# A minibinder for an Actinomycetes CSD domain-containing protein

The target was a CSD domain-containing protein from Actinomycetes.

Target sequence: MRNVEGTCVWWSDEDGWGALRSDDVESEVFAHFANLSMDGYHTLQPGNRVRFDVEPYPSGQDGFFFRAHDVTPI

Starting binder: MSFEEEILEIIKEFIKELGKAKTEKDKKEVLQKELLKLAELVDKMDPEEAKKIFDKYSKDVIEAAKNPDEKKWVKRFFRMFKRLVDFALANQ

Here is the predicted structure of the unmutated complex.
């Protein structure tokens, strides 16, 4: 699923990952700092609006069934 | 040359640049810069090979830290390295 719009639900800067949400996806989406496409330091804050690609997260670890790629602030 | 040698070079560069950094903000930036390089390498490798390298070096490099502040940042580096490896393993 490409070019989905959503928001950051929470982010751990210490661990470098967090959760995104979108009306187009049935559950929260895992995002890692390496999947952020931005200048400077890669981080998000709750409420930040983002655009991203979504794919299945095979392990389902940490309660996620989806993961994000190419996460861009809007 | 080998993925192991490239990862060791990233670890060495991290420790070197960490020693030059003066503020918490600068250290955080050094940390992420090196981890982004590492993420690119891990994406190219067999995830099991990345796990072996992590297991081989993490404890020894953390224990070799010269002071408590360096140890804190080296621990954070390897915690985030482990997350990259776990992510790669989950994609198999």
């Amino acid at each position: 699923m490409r070019n989905v719009e959503g928001t950051c639900v929470w982010w751990s800067d210490e661990d470098g990952w967090g959760a995104l949400r979108s009306d187009d996806v049935e559950s929260e989406v895992f995002a890692h700092f390496a999947n952020l496409s931005m200048d400077g330091y890669h981080t998000l804050q709750p409420g930040n609006r983002v655009r991203f690609d979504v794919e299945p997260y095979p392990s389902g670890q940490d309660g996620f069934f989806f993961r994000a790629h190419d996460v861009t602030p809007i | 040359m080998s993925f192991e040698e490239e990862i060791l070079e990233i670890i060495k560069e991290f420790i070197k640049e960490l020693g030059k950094a003066k503020t918490e903000k600068d250290k955080k930036e050094v940390l992420q810069k090196e981890l982004l390089k590492l993420a690119e390498l891990v994406d190219k490798m067999d995830p099991e090979e990345a796990k072996k390298i992590f297991d081989k070096y993490s404890k020894d490099v953390i224990e070799a830290a010269k002071n408590p502040d360096e140890k804190k940042w080296v621990k954070r580096f390897f915690r985030m390295f482990k997350r990259l490896v776990d992510f790669a393993l989950a994609n198999q």

All structures, and each mutation's effect on binding, were computed rather than measured.

## Contacts along binder helices 2 and 4

The first variant changed Leu35 to Gly in binder helix 2 and Arg83 to Met in helix 4. Leu35 had rested on target Phe33, while Arg83 lay against target Trp17 and formed a salt bridge with Asp62. The modelled interaction got stronger, and this became the baseline, the design used for further mutation and comparison.

Gly35 hardly reached Phe33, and Met83 settled on target Phe30. Binder Ala90 and Asn91 gained contacts with target Gln61 and Glu55, respectively, while binder Arg76, Met80 and Leu84 lost contacts. Methionine may have suited this aromatic surface, but the two mutations were not separated here.

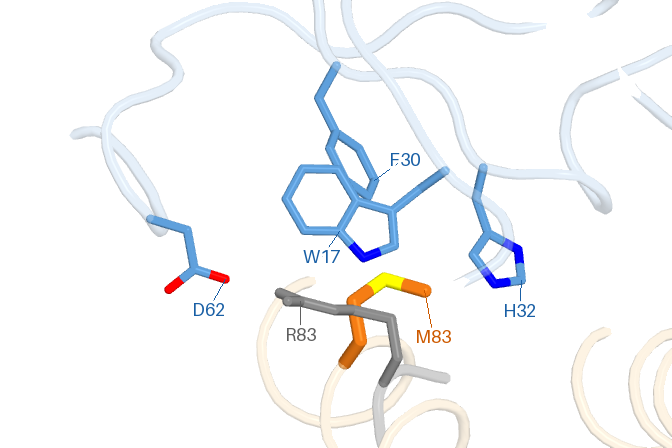
Arg83 to Met, with the old side chain gray, the new one orange, and target Trp17, Phe30, His32 and Asp62 blue. Here and below, any dashes link polar atoms that lie close in one sampled model; the discussion ignores those that don't recur across predictions.

Next came Asp86 to Asn, at a helix 4 position that only grazed target Gln61. The ranking was essentially unchanged, so the baseline stayed. Asparagine made the same marginal contact, suggesting that the charge mattered little.

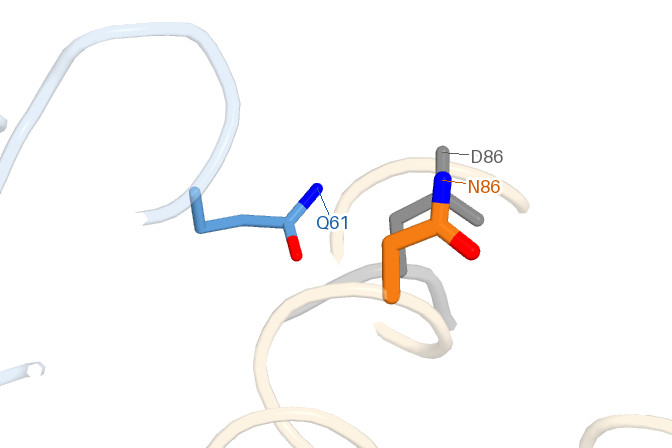
Asp86 to Asn beside target Gln61.

Lys28 to Phe, Arg79 to Pro and Leu84 to Tyr were tried together. Lys28 had paired with target Asp13 and leaned on Tyr41, Arg79 had formed salt bridges with target Glu14 and Asp15, and Leu84 had skimmed target His32 and Arg67. The variant ranked far worse. The binder adopted a different pose, with Phe28 on target Phe64, Tyr84 against target Gly60 and Phe65, and Pro79 without a stable partner. Losing the salt bridges and placing proline within a helix were both plausible causes.

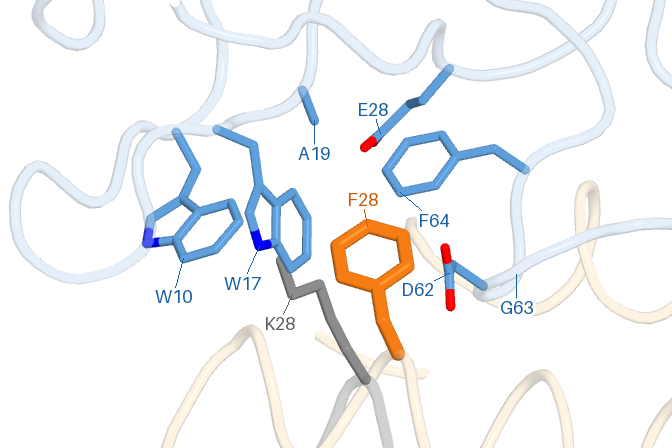
Lys28 to Phe, with the old binder overlaid on the new pose, near target Trp10, Trp17 and Phe64.

Another variant combined Gln32 to Arg with Asp86 to Glu. Gln32, in helix 2, had nestled against target Phe33, Tyr41 and His42 and hydrogen-bonded to the His42 backbone; Asp86 had only brushed target Gln61. The pair was computed to be highly unfavorable, and the binder could not be placed reliably. Disruption of the close glutamine fit seemed the likelier cause.

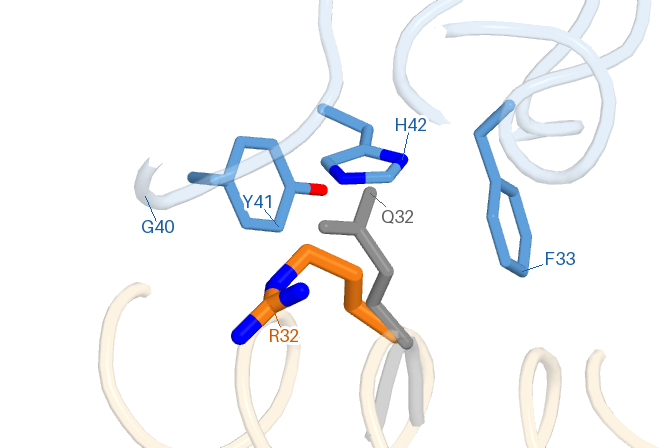
Gln32 to Arg, overlaid on the earlier pose, among target Phe33, Tyr41 and His42.

Gln32 to Arg and Asp86 to Glu were then joined by Met83 to Arg, which replaced the residue lying on target Phe30. This too ranked far below the baseline, with no dependable pose. Restoring the original arginine did not rescue the other mutations.

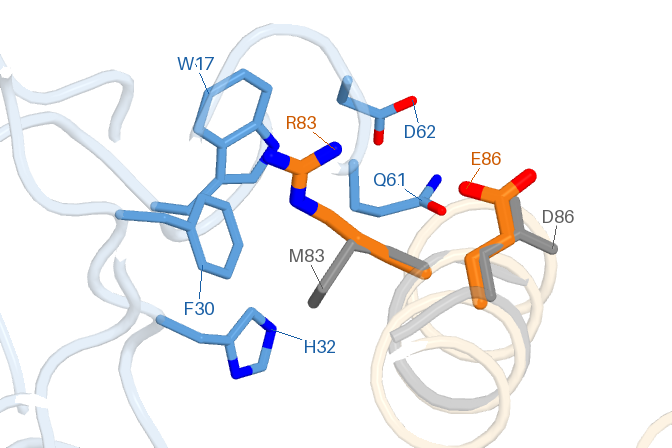
Met83 to Arg and Asp86 to Glu, overlaid on the earlier pose, near target Trp17, Phe30, Gln61 and Asp62.

## Around target Phe30, His32 and Phe33

Phe87 to Val shrank a helix 4 side chain that had touched target Phe30, Tyr57, Gln61 and Arg67. The mutation was computed to be favorable and entered the baseline. Val87 sat against target Phe30 and His32, and its neighbors rearranged: Met83 moved from target Phe30 to Phe33, Leu84 met His32, and Asn91 met Arg67. Binder Arg76 lost a hydrogen bond to the target Glu14 backbone, and Ala90 left target Gln61. The smaller residue may have let the helix seat better as a whole.

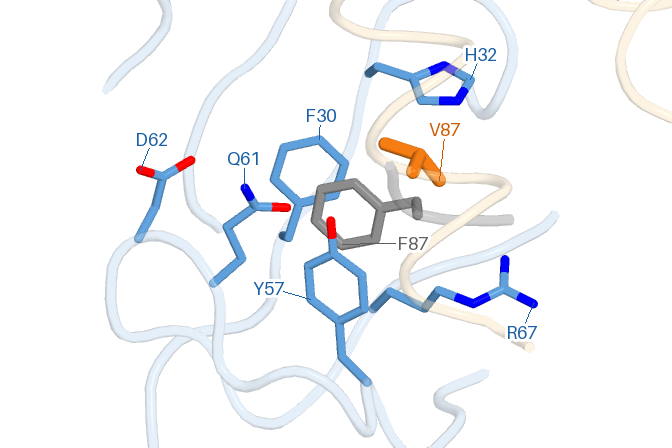
Phe87 to Val among target Phe30, His32, Tyr57 and Arg67.

Met80 to Ile altered a helix 4 residue resting on target Phe33. The modelled interaction held steady, and methionine was retained. Isoleucine touched the same ring, so either hydrophobic side chain apparently served.

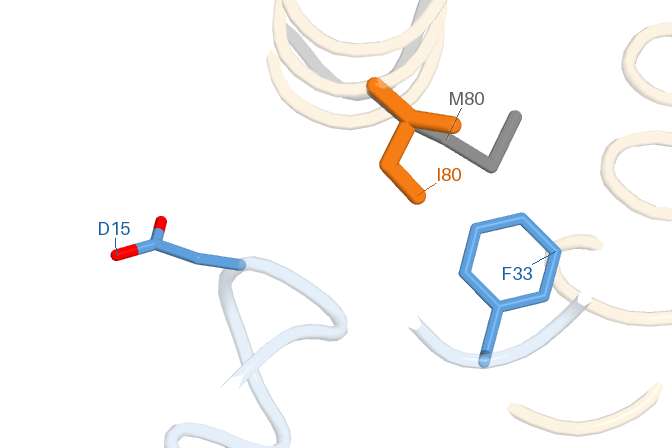
Met80 to Ile beside target Asp15 and Phe33.

The following variant carried Glu29 to Asn, Gly35 to Gln and Asp86 to Asn. The old residues had made only glancing contact with target Tyr41, Phe33 and Gln61, respectively. It ranked better, and all three mutations were carried forward.

Gln35 now lay on target Phe33, which binder Gln32 released. Asn29 remained peripheral, and Asn86 had no lasting contact. Binder Arg76 gained a salt bridge with target Asp13 and hydrogen bonds to the Asp13 and Glu14 backbone. Gln35 plausibly helped, since glutamine offers more surface and favors helices more than glycine does, but its contribution was not isolated.

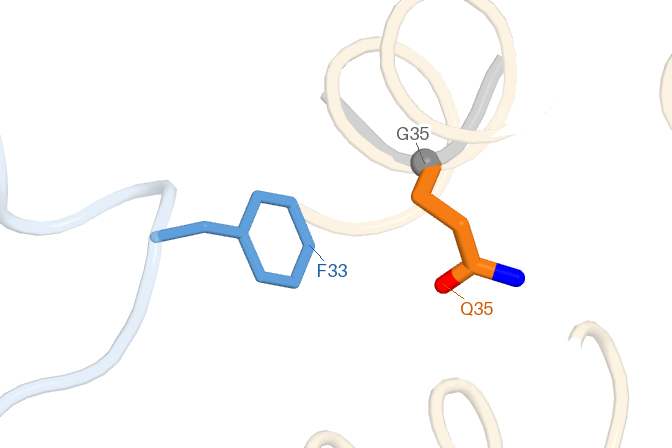
Gly35 to Gln next to target Phe33.

Met80 to Arg put a charge where methionine had contacted target Phe33. The modelled interaction weakened. Arg80 still touched Phe33, and also reached target Asp15 and hydrogen-bonded to the Asp13 backbone. Those additions perhaps failed to repay the cost of stripping water from a charged group.

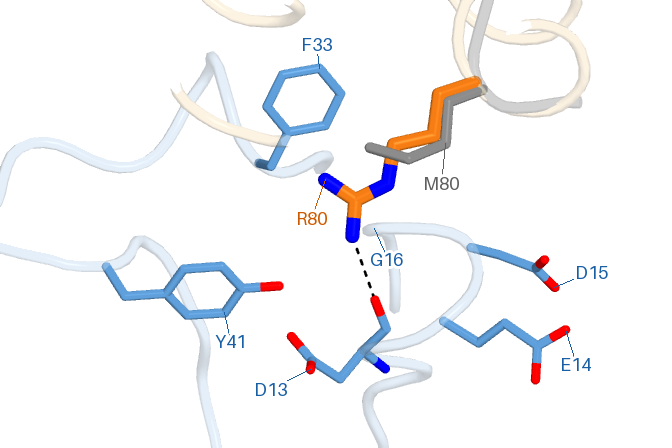
Met80 to Arg near target Asp13, Asp15 and Phe33.

Ile15 to Val, Gln35 to Gly and Val87 to Ile came as a set. Ile15, in helix 1, had no regular target partner; Gln35 had covered target Phe33, and Val87 target Phe30 and His32. The result ranked much worse. Val15 stayed off the interface, and Ile87 kept valine's partners while adding a backbone hydrogen bond with target Gln61. However, Gly35 nearly lost Phe33, which binder Gln32 regained, and binder Arg76 lost its salt bridge and hydrogen bonds. These losses may have driven the decline, though no single mutation could be blamed.

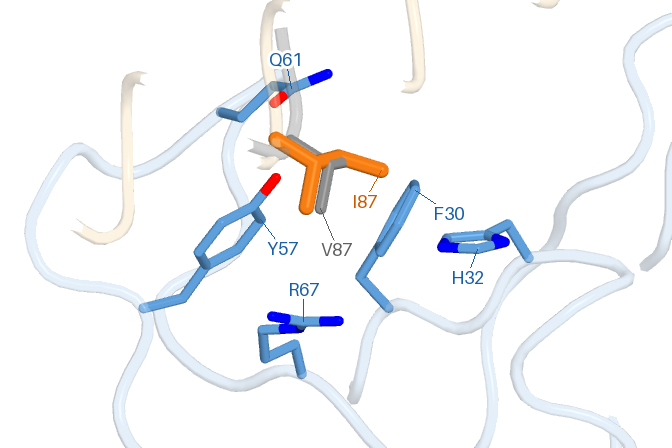
Val87 to Ile among target Phe30, His32 and Gln61.

## Target His42 and the acidic loop

Gln32 to Phe replaced the side chain that lay against target Tyr41 and His42 and bonded to the His42 backbone. The computed effect was strongly unfavorable, and no trustworthy pose emerged. A phenyl ring is bulkier and cannot supply that hydrogen bond, which suggested that the site needed glutamine's particular shape and polarity.

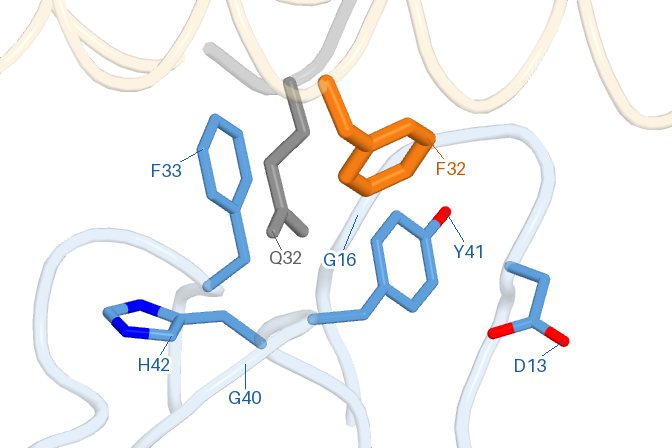
Gln32 to Phe, overlaid on the earlier pose, near target Phe33, Tyr41 and His42.

Arg76 to Asn shortened the helix 4 residue that held the backbone of target Asp13 and Glu14 and paired with the Asp13 charge. This variant ranked worse. Asn76 made no persistent contact, although binder Arg79 picked up a hydrogen bond to the Glu14 backbone. Asparagine was probably too short to reach the loop, and it lacked a complementary charge.

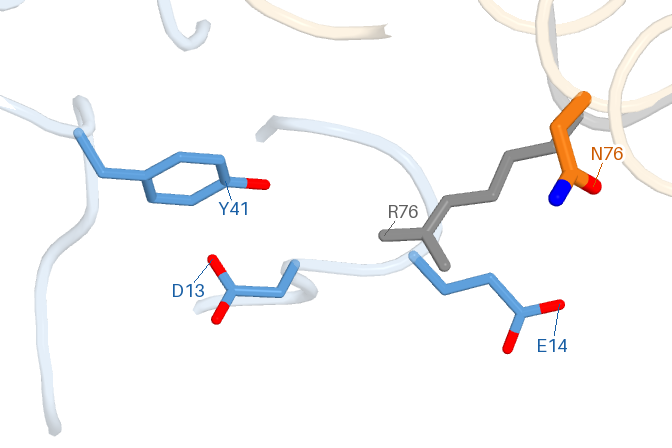
Arg76 to Asn near target Asp13, Glu14 and Tyr41.

In helix 2, Leu36 to Asp changed a residue tucked against target Phe33, Ala34 and His42. The modelled interaction became far weaker, leaving the binder's position uncertain. A carboxylate, which prefers water, was presumably a poor substitute for leucine on this largely nonpolar patch.

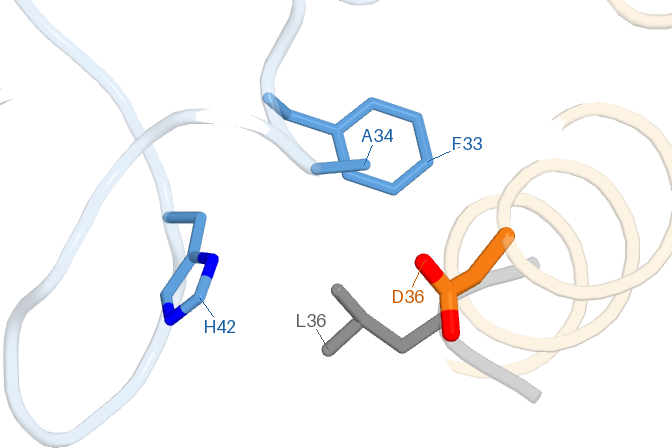
Leu36 to Asp, overlaid on the earlier pose, beside target Phe33, Ala34 and His42.

Arg76 to Lys exchanged one positive residue for another at the contact with target Asp13 and Glu14. It ranked far worse. Lys76 formed a salt bridge with Glu14 but made none of the backbone hydrogen bonds. Charge alone seemed insufficient: arginine's flat guanidinium group can engage several acceptors in a geometry that lysine cannot copy. The contacts did not explain why lysine cost more than asparagine.

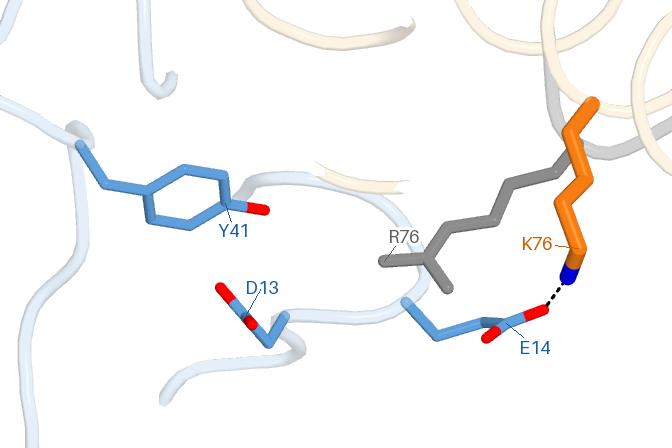
Arg76 to Lys near target Asp13, Glu14 and Tyr41.

Leu36 to Arg, Arg76 to Tyr and Arg79 to Ile were then combined. Leu36 had contacted target Phe33, Ala34 and His42, and the arginines had engaged the target's acidic loop from Asp13 to Asp15. The combination was computed to be very unfavorable and gave no reliable pose. Charging a hydrophobic contact and removing the salt bridges could each have contributed.

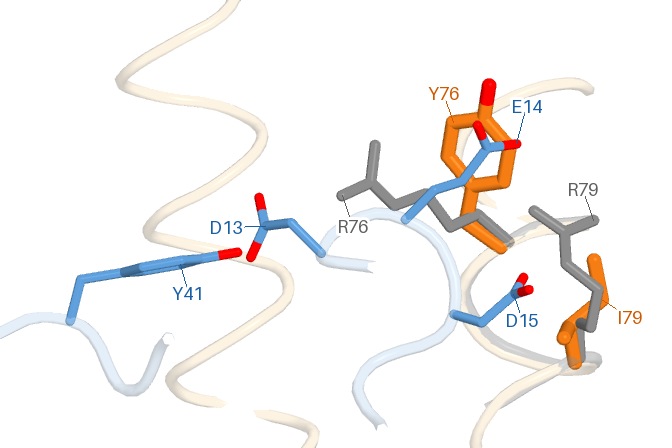
Arg76 to Tyr and Arg79 to Ile, overlaid on the earlier pose, near target Asp13, Glu14 and Asp15.

## The binder's contact face and supporting helix 3

Met83 to Arg was now tested alone, with methionine resting on target His32 and Phe33. The modelled interaction got much weaker. Arg83 returned to target Trp17 and its salt bridge with Asp62, while binder Leu84 lost target Phe33 and Val87 lost target His32. In this background, a continuous hydrophobic face appeared more valuable than the salt bridge.

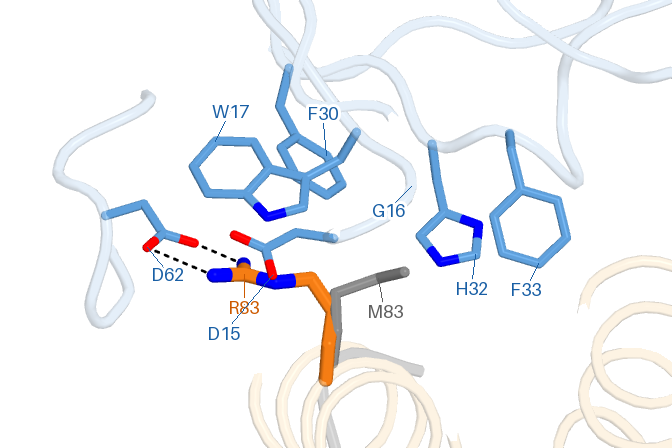
Met83 to Arg among target Trp17, His32, Phe33 and Asp62.

Gln32 to Lys, Arg76 to Gly and Val87 to Asn altered residues that had touched, respectively, target Tyr41 and His42, the acidic loop, and Phe30 and His32. The variant ranked far worse and could not be positioned with confidence. It probably disturbed several attachment points at once, so the effect of a polar residue at binder position 87 remained unclear.

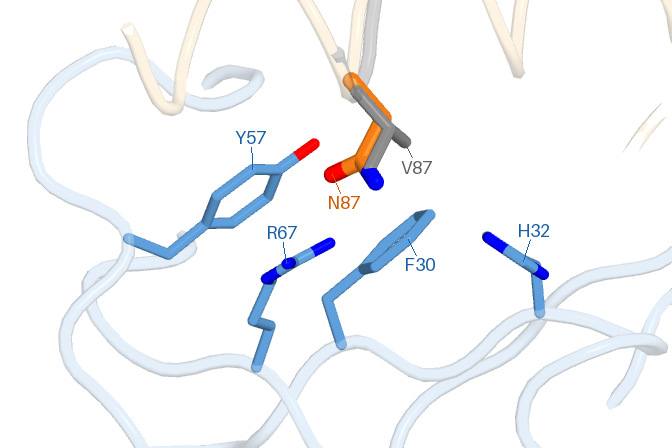
Val87 to Asn, overlaid on the earlier pose, near target Phe30, His32, Tyr57 and Arg67.

Another combination was Leu36 to Asn, Arg76 to Tyr and Val87 to Tyr. The old residues had engaged the target's Phe33 patch, its acidic loop, and its Phe30 and His32, in that order. Again the computed effect was highly unfavorable, with no credible pose. Lost leucine packing, lost arginine bonds and renewed bulk at position 87 were all possible reasons.

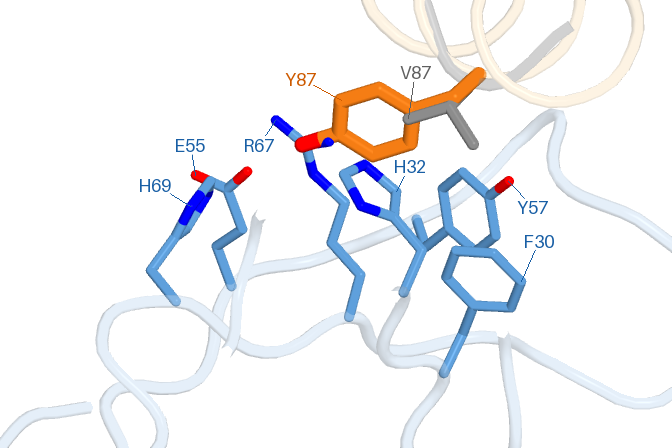
Val87 to Tyr, overlaid on the earlier pose, near target Phe30, His32, Tyr57 and Arg67.

Ser58 to Ala and Ala64 to Ser changed binder helix 3, where neither residue had consistently touched the target. The pair ranked much worse. The new residues also stayed off the interface, yet binder Met83 lost target His32 and Phe33, and Leu84 lost Phe33, which binder Gln32 regained. Altered internal packing may have shifted helix 4, but the contacts did not show how.

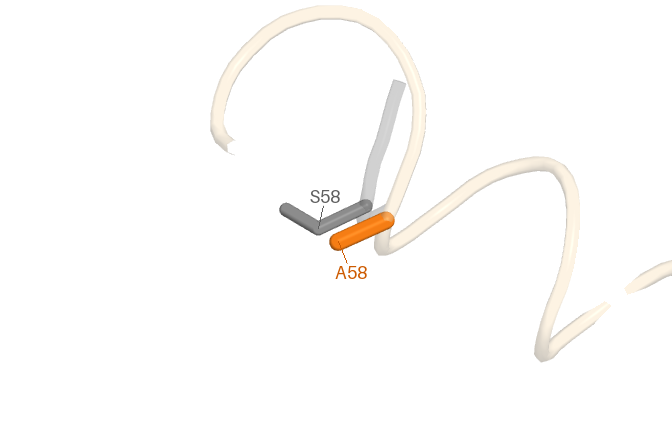
Ser58 to Ala, with no target residue near enough to draw.

## The interface as a whole

The best design came from the variant that introduced Glu29 to Asn, Gly35 to Gln and Asp86 to Asn. It also retained Arg83 to Met and Phe87 to Val, and its Gln35 stood in place of the original leucine. It ranked far better than the starting binder, with a confidently predicted interface.

Final binder: MSFEEEILEIIKEFIKELGKAKTEKDKKNVLQKEQLKLAELVDKMDPEEAKKIFDKYSKDVIEAAKNPDEKKWVKRFFRMFKMLVNVALANQ

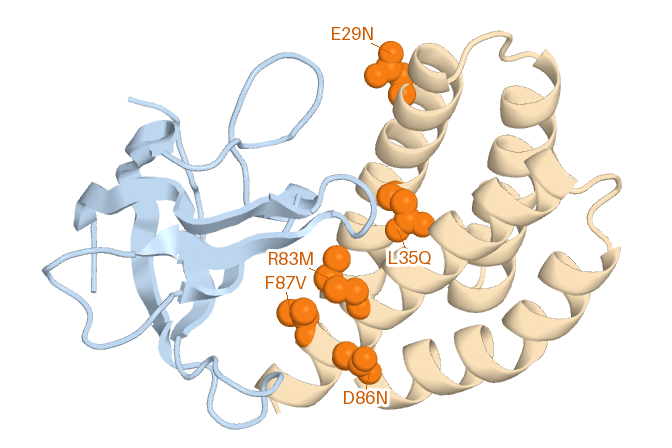
The final complex, with the target pale blue, the binder pale orange, and side chains that differ from the start as orange spheres.

On binder helix 2, the predictions favored glutamine at 32 to hydrogen-bond with the target His42 backbone, and hydrophobic leucine at 36 against target Phe33, Ala34 and His42. Gln35 also covered Phe33, though the evidence for it came only from combined mutations.

Opposite the target's acidic loop, they favored arginine specifically at 76. Binder Lys28 and Arg79 supplied further salt bridges but were never tested alone. Over target Phe30, His32 and Phe33, they favored a nonpolar helix 4 face: methionine or isoleucine at 80, methionine at 83 and compact valine at 87, alongside the retained Leu84.

The predictions argued against replacing Gln32 or Arg76, against aspartate at 36, and against arginine at 80 or 83, even where it added polar contacts. They also favored leaving helix 3 intact, since small mutations away from the target could still be costly.